# Tuning an antibody against a ribonucleoside-diphosphate reductase

The target is a ribonucleoside-diphosphate reductase from metagenomes, possibly a single domain of it.

Target sequence: MKQRPKSLKSQTIKTKCGFGVLYVTISEDKDGKLFETFLHIGKSGGSIRAKAEAIGRLVSLCLRSGIDIKDVIKQLENIEGNHPVNYDGKLIKSMPDAFAWVLKEYLKE

Starting antibody Fv, with heavy (HC) and light (LC) chains each numbered sequentially: VH: EVQLLESGGGLVQPGGSLRLSCAASGFTLRKYATAWVRQAPGKGLEWVSLLERFDTDTYYADSVKGRFTISRDNSKNTLFLQMNRLRVEDTAVYFCVRDKYIFSFGFALWGRGTLVTVSS VL: DIQMTQSPSTLSASVGDRVTMTCRASQTILQLLAWYQQKPGKAPKLLIYQVSYLESGIPSRFSGSGSGTEFTLTISSLQPDDVATYYCQQFFDEITFGLGTKVEIK

Predicted complex (target, then binder):
Amino acid sequence: MKQRPKSLKSQTIKTKCGFGVLYVTISEDKDGKLFETFLHIGKSGGSIRAKAEAIGRLVSLCLRSGIDIKDVIKQLENIEGNHPVNYDGKLIKSMPDAFAWVLKEYLKE
Amino acid sequence: EVQLLESGGGLVQPGGSLRLSCAASGFTLRKYATAWVRQAPGKGLEWVSLLERFDTDTYYADSVKGRFTISRDNSKNTLFLQMNRLRVEDTAVYFCVRDKYIFSFGFALWGRGTLVTVSS
Amino acid sequence: DIQMTQSPSTLSASVGDRVTMTCRASQTILQLLAWYQQKPGKAPKLLIYQVSYLESGIPSRFSGSGSGTEFTLTISSLQPDDVATYYCQQFFDEITFGLGTKVEIK
């Protein structure tokens, strides 16, 4: 498992899910590889914020442990929740599904 | 080659209406978040309205909510701002702006601006 | 509404000086901050997005830093061409600009 550098180059991507605006912060290591993710959910209640934080932290742990991001995406994508939304021309089925979409779009760059 | 060109500004009385147009060339407008930003004479920048990519959502500053409507005509590749019930405080240069593509939030492309003067 | 407070309102420095100006948000805005340069009679120009990413075509003497609620724009060696008003802007919740920092040469 790689140690976290003192500072990382990062960007925040803004998307939506059934609980509101989802902010995905993606950090890269010095070689330009995905290193960390953090999830923030906008004005939702504390339970959903805790779940978003947990997902972000666990994906970060996966990345620092050398797990292929494509395998992480497979675990997150198409998860269905009770509050699907249409956003950016797509049906976003849940918060984890929104996160998977962001990761897929990021990898296309 | 890639540019935004505003038109439709002018002098109007309080309570009147104007429709601003912003013609885009060199790119497909609907693929980007686009917005209107205004600047009153001698003042700073003020965001007015934003239209997300693919017409997902629209947003308005509180000062214009209910009076202004942002829209786009995809066949003409043109963004609009319909301004109703104009007030003297709406006097400003109005800029049409485009956000960066999907992951790079920032208004990278600005039009020249069009002046709207609301005066008796 | 997220307030963006810029300081100082006016900054006067000599050519070659290192110049620093700040932008404070009333709440966290993550990395969703941009800096613009505007000269009189012109449209603003994007300098920096996502706090620290330099826009294409902008001189490397411009840099940005900060996180959360406090952000800094630095010009490493002030040039005559840098006389302008500088605005910060958040895109976390809707859009808000700061009131600007006007940079002058002594």

All structures and binding effects described here are computed predictions, not measurements.

## Step 1: LC L30→T

What happens when a leucine in CDR-L1 becomes a smaller, polar threonine?

Result: Predicted binding is greatly reduced. LC L30 rests against target T12, Y23 and H40, while the threonine variant cannot be placed reliably on the target. That patch may need leucine's longer nonpolar side chain. The starting design remains the parent sequence.

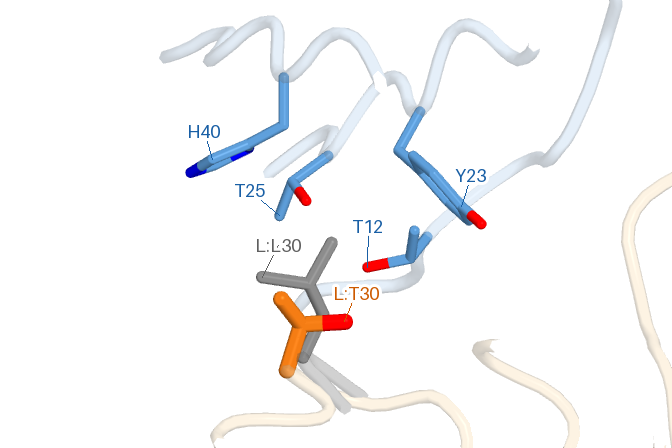
LC L30→T overlaid on the parent's pose, with the old side chain gray, the new one orange, and target T12, Y23, T25 and H40 blue. Only one of the repeated predictions is pictured each time, with dashes for its possible hydrogen bonds; the text goes by what most predictions agree on, which may be fewer bonds.

## Step 2: HC I102→P

How does CDR-H3 respond to proline in place of isoleucine?

Result: Predicted binding is improved, and HC P102 joins the parent sequence. Isoleucine only grazes target E105 and E109, and proline only grazes E105. HC F54 gains packing on target G89, but some packing elsewhere disappears, so the contacts do not explain the gain. Proline restricts the backbone and may favor a useful loop shape.

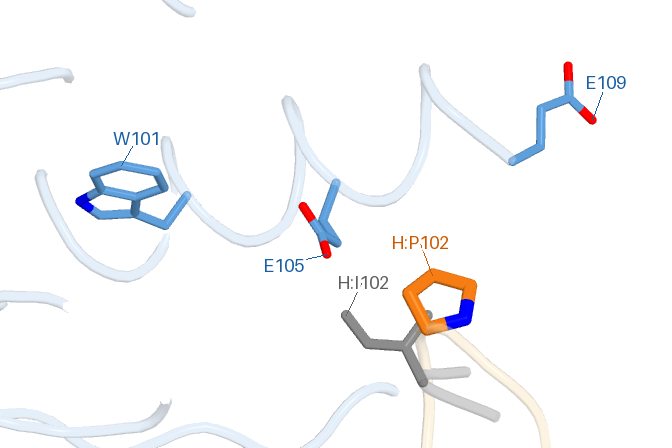
HC I102→P beside target W101, E105 and E109.

## Step 3: LC S52→W

What does exchanging serine for tryptophan do in CDR-L2?

Result: It sharply reduces predicted binding, so serine stays. LC S52 just brushes target K9, whereas tryptophan lies against K9 and S10. Contacts shift across the interface: HC E52 gains a salt bridge to target K14, but HC Y59 loses its hydrogen bond to target K16, and CDR-L1 loses packing on target Q11 and T12. The bulky ring may nudge the antibody into a poorer fit.

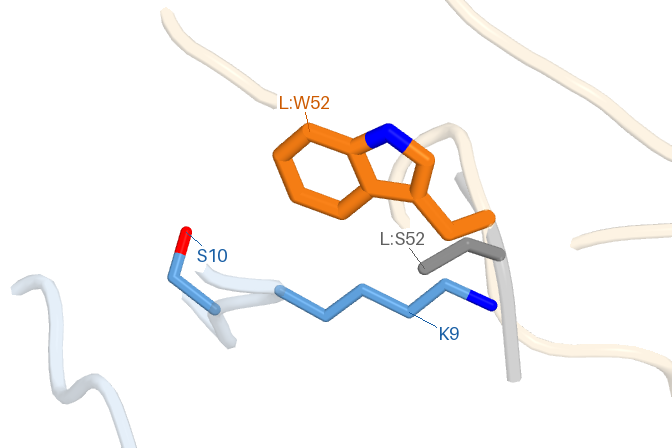
LC S52→W with target K9 and S10.

## Step 4: LC D93→Y

How does tyrosine compare with aspartate in CDR-L3?

Result: Predicted binding is strongly reduced, and aspartate is kept. LC D93 forms a salt bridge with target K43 in the starting design but has no consistent target contact in the current parent sequence. The variant yields no trustworthy complex, leaving the cause unclear.

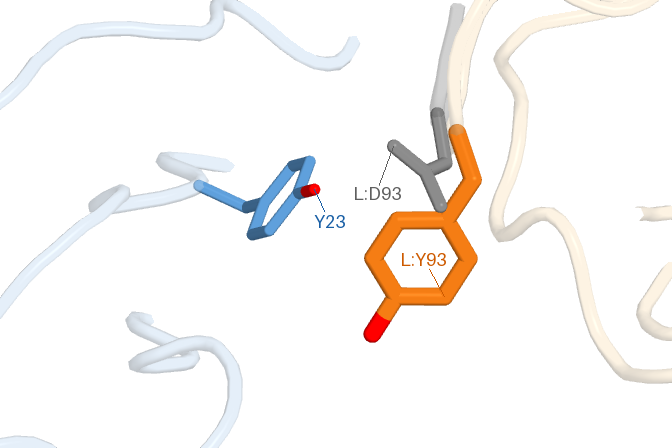
LC D93→Y overlaid on the parent's pose, near target Y23.

## Step 5: HC E52→I

What if a CDR-H2 glutamate becomes a nonpolar isoleucine?

Result: The substitution reduces predicted binding and is dropped. HC E52 both touches and hydrogen-bonds to target Y87, while isoleucine keeps only the packing. Despite some new packing elsewhere, the bond from HC Y59 to target K16 also goes. Nonpolar contact seems a poor trade for these polar interactions.

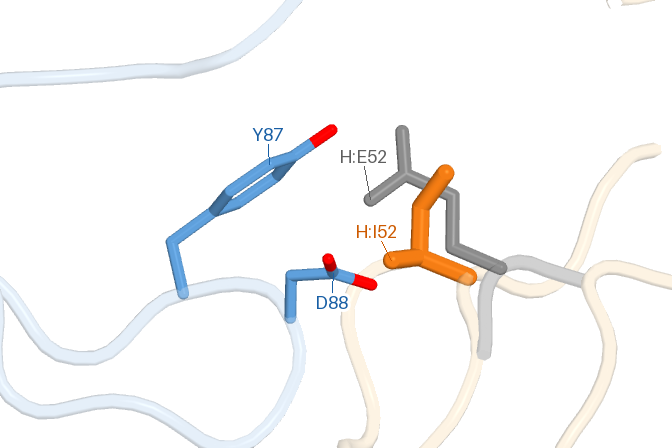
HC E52→I next to target Y87 and D88.

## Step 6: HC T56→R

Further along CDR-H2, what is the effect of replacing threonine with arginine?

Result: A large reduction in predicted binding leaves threonine in place. HC T56 sits against target Y87 and hydrogen-bonds to the backbone of D88. Arginine touches both residues, but loses that bond and forms no salt bridge with the aspartate. A short hydroxyl side chain probably fits this backbone better.

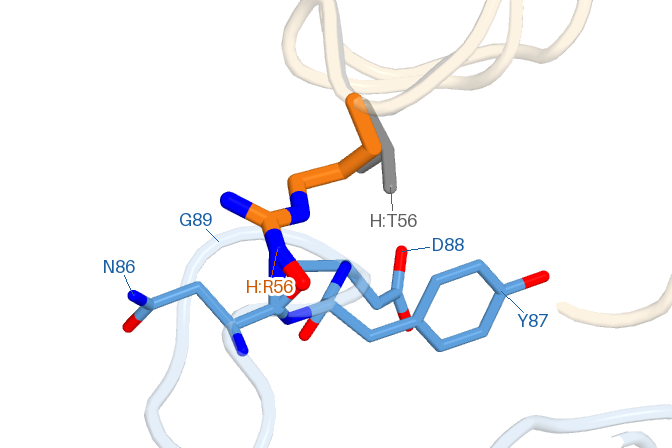
HC T56→R alongside target N86, Y87, D88 and G89.

## Step 7: LC Q31→K

How does lysine fare in place of a CDR-L1 glutamine?

Result: Predicted binding is much reduced, so glutamine remains. LC Q31 lies along target S10 and Q11. Lysine trades that packing for a hydrogen bond to S10, and LC L32 loses contact with target K14. Added positive charge may also be unwelcome near this lysine-rich stretch of the target.

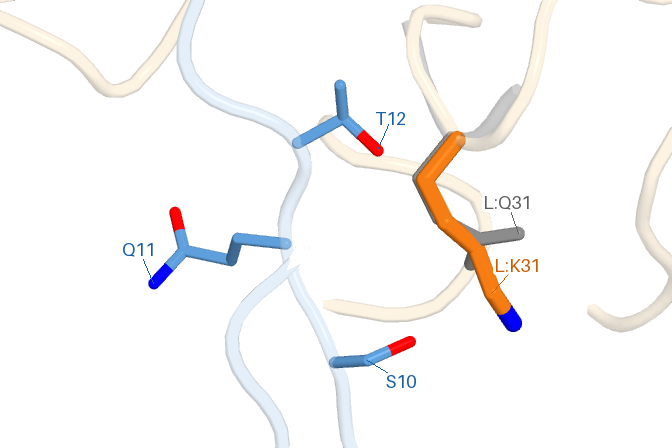
LC Q31→K with target S10, Q11 and T12.

## Step 8: HC R53→Q

What follows when a CDR-H2 arginine becomes a neutral glutamine?

Result: The change greatly reduces predicted binding and is discarded. HC R53 packs against target D88 and forms a salt bridge with it, despite the like charge of target K90 nearby. With glutamine, the model finds no dependable binding arrangement, suggesting that the charge pair helps anchor this loop.

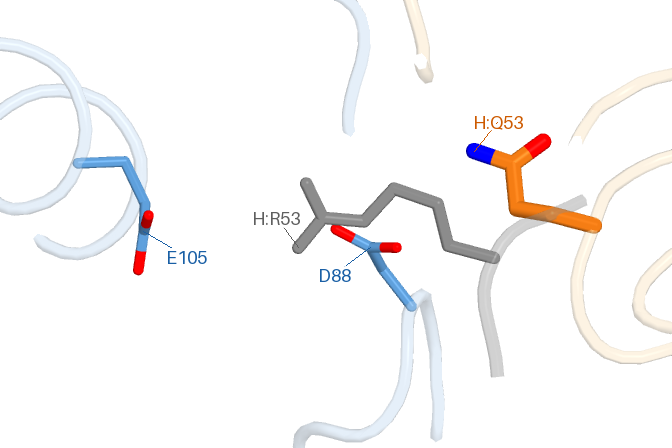
HC R53→Q near target D88 and E105.

## Step 9: HC D57→N

Does swapping aspartate for asparagine in CDR-H2 make a difference?

Result: Predicted binding is essentially unchanged, and the parent sequence keeps aspartate. The salt bridge from HC D57 to target K16 gives way to glancing contact with K16 and Y87, and HC E52 loses its hydrogen bond to Y87. New contacts may compensate: HC P102 meets target E109, and LC Q31 hydrogen-bonds to target S10.

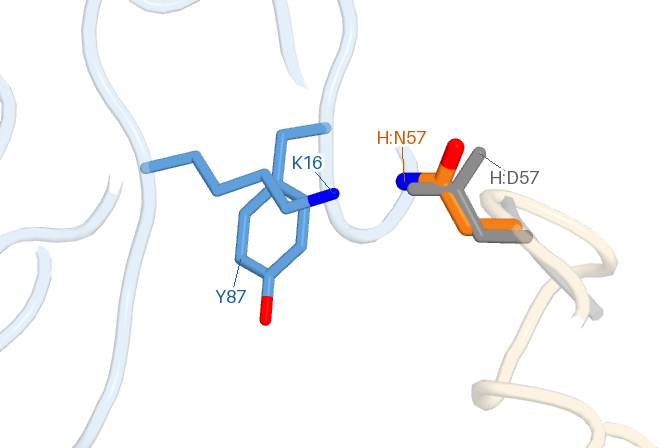
HC D57→N beside target K16 and Y87.

## Step 10: HC F105→Y

What does adding a hydroxyl to this CDR-H3 ring do?

Result: It improves predicted binding, and HC Y105 is carried forward. Phenylalanine contacts target Q11 and I13. Tyrosine rests on I13 and K14 and hydrogen-bonds to the K14 backbone. LC Q31 also gains a bond to target S10, while HC F54 leaves target G89. The likely benefit is a ring that keeps its packing while satisfying a polar group on the target strand.

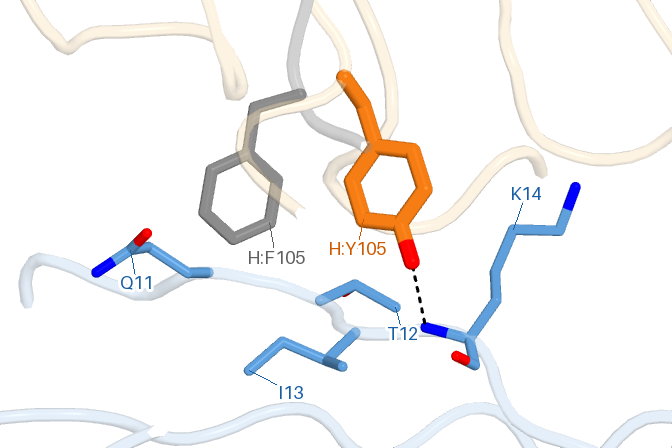
HC F105→Y against target Q11, T12, I13 and K14.

## Step 11: LC F91→D

What happens when a CDR-L3 phenylalanine becomes a small, acidic aspartate?

Result: Predicted binding is improved, so LC D91 enters the parent sequence. Both residues hydrogen-bond to target K14 through their backbone, but aspartate adds a salt bridge to that lysine, which plausibly drives the gain. Elsewhere, HC Y101 gains a hydrogen bond to target Q11, while LC F92 loses its bond to K14 and HC T56 its packing on target Y87.

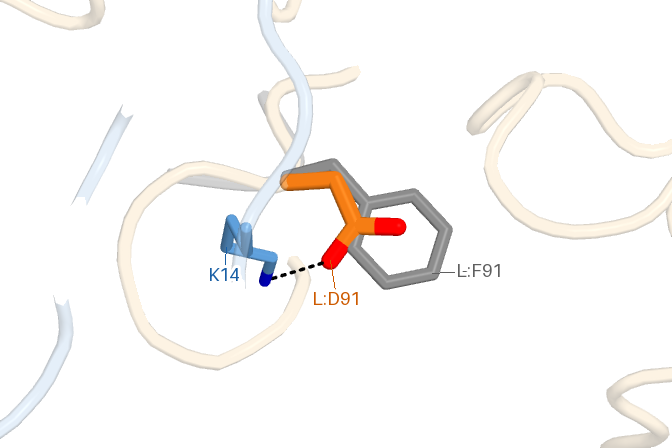
LC F91→D with target K14.

## Step 12: HC P102→L

Back in CDR-H3, how does leucine compare with proline?

Result: Leucine reduces predicted binding, and proline stays. HC P102 now has no lasting target contact, whereas leucine reaches target E105. However, HC R53 loses a salt bridge to E105, and HC Y101 loses its bond to target Q11. Proline's advantage over both isoleucine and leucine suggests that loop shape matters more here than direct contact.

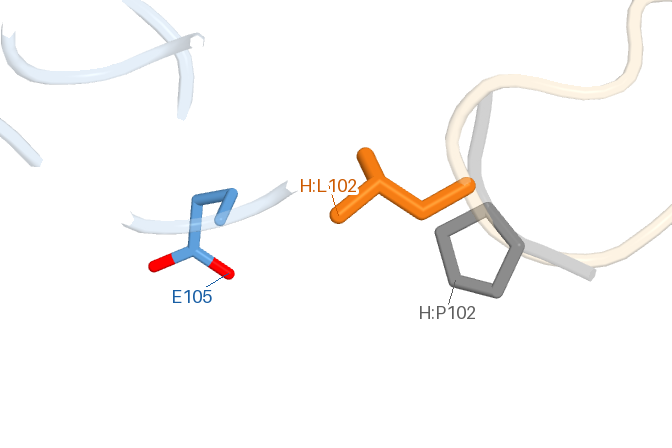
HC P102→L near target E105.

## Step 13: LC D91→E

What if the acid at this CDR-L3 position is one carbon longer?

Result: Predicted binding is reduced, and aspartate is retained. Glutamate preserves the backbone hydrogen bond to target K14 but not the salt bridge. HC R53 also loses packing on target D88 and its bridge to E105, and HC Y101 its bond to target Q11. The charge is the same, so reach probably makes the difference.

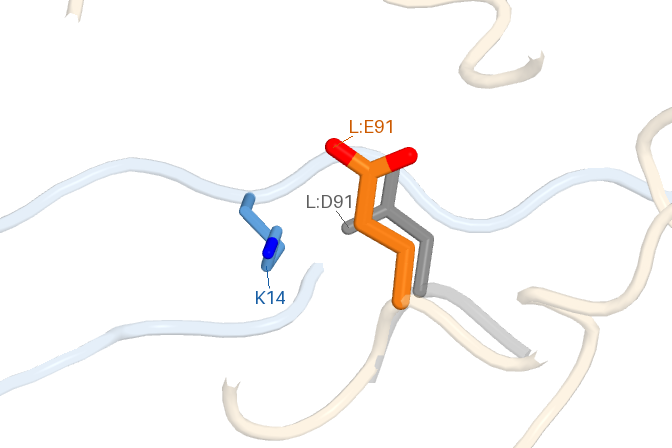
LC D91→E beside target K14.

## Step 14: HC Y105→F

With LC D91 present, what does returning this CDR-H3 residue to phenylalanine do?

Result: The reversal reduces predicted binding, so tyrosine stays. Its packing on target I13 and K14 and its bond to the K14 backbone vanish, leaving the ring without a stable partner. HC Y101 and F103 lose contacts too. The hydroxyl appears to help seat the whole loop.

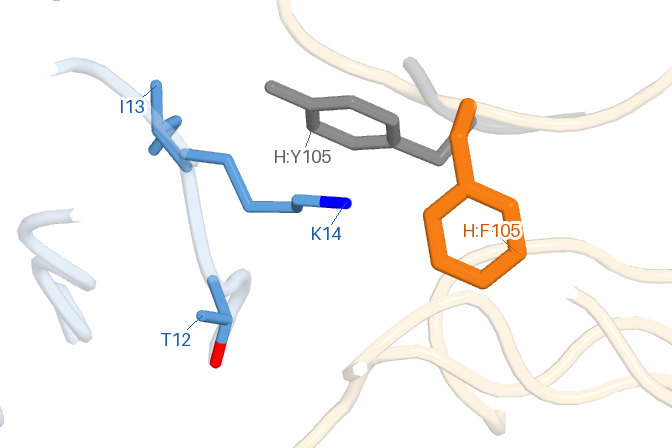
HC Y105→F with target T12, I13 and K14.

## Step 15: LC L32→Q

How does CDR-L1 take to glutamine in place of this leucine?

Result: Predicted binding is severely reduced, and leucine is kept. LC L32 nestles against target T12, K14 and Y23, while the variant's placement is too uncertain to read contacts from. A threonine methyl, a lysine's carbon chain and a tyrosine ring can form a nonpolar surface, which likely suits leucine better than an amide.

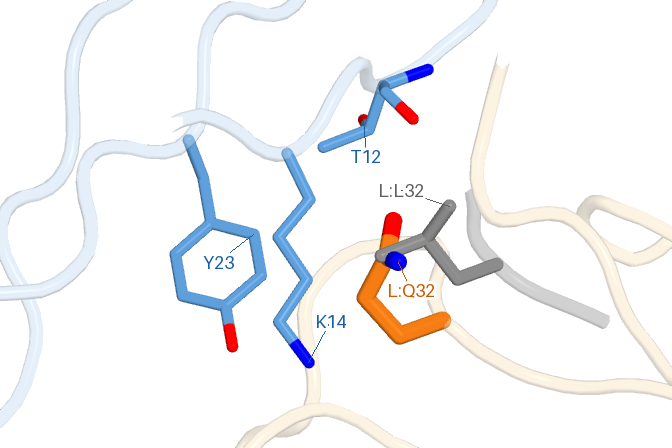
LC L32→Q among target T12, K14 and Y23.

## Step 16: HC F103→L

What comes of exchanging an aromatic ring for leucine in CDR-H3?

Result: Predicted binding is reduced, leaving the parent sequence as it is. HC F103 contacts target I13, W101 and E105. Leucine keeps I13 but shifts to Y106 and E109, and HC Y101 loses its contacts with target Q11 and E109. The broad ring probably fits better between the target's strand and helix.

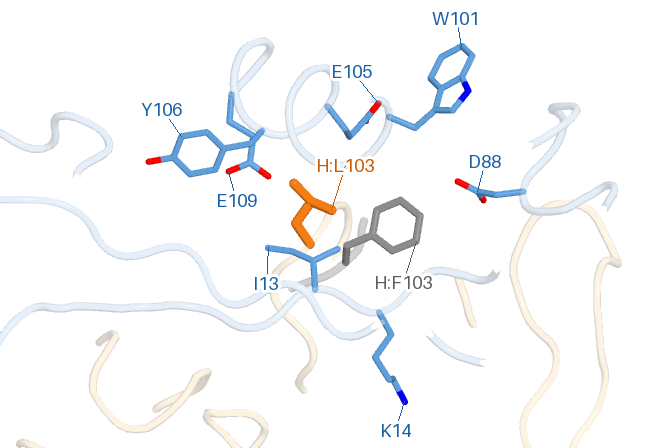
HC F103→L with target residues including I13, W101, E105, Y106 and E109.

## The final design: HC I102→P, HC F105→Y and LC F91→D

The best design carries these three substitutions. Its predicted binding is greatly improved over the start, and its interface is modelled with confidence.

Final sequence: VH: EVQLLESGGGLVQPGGSLRLSCAASGFTLRKYATAWVRQAPGKGLEWVSLLERFDTDTYYADSVKGRFTISRDNSKNTLFLQMNRLRVEDTAVYFCVRDKYPFSYGFALWGRGTLVTVSS VL: DIQMTQSPSTLSASVGDRVTMTCRASQTILQLLAWYQQKPGKAPKLLIYQVSYLESGIPSRFSGSGSGTEFTLTISSLQPDDVATYYCQQDFDEITFGLGTKVEIK

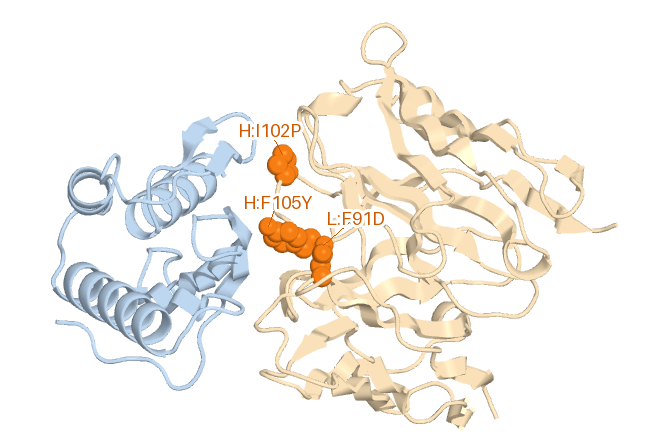
The final complex, with the target pale blue, the antibody pale orange and the substituted side chains as orange spheres.

## What this target wants from a binder

The predictions favor a close fit along the target strand around K14. That means a short acid at LC 91 to pair with the lysine, a tyrosine at HC 105 to bond with its backbone, and leucines at LC 30 and 32 to cover target T12 and Y23. In CDR-H3, they favor proline at HC 102 and phenylalanine at HC 103, spanning target I13 and W101.

Around target Y87 and D88, the preferred side chains are polar: glutamate at HC 52, arginine at HC 53 and threonine at HC 56. HC 57 accepts either aspartate or asparagine.

The predictions argue against polar replacements for the CDR-L1 leucines, lysine at LC 31, bulky aromatics at LC 52 or 93, and a longer acid at LC 91. A side chain that touches more of the target can still reduce predicted binding, so judge each substitution by its effect on the whole interface.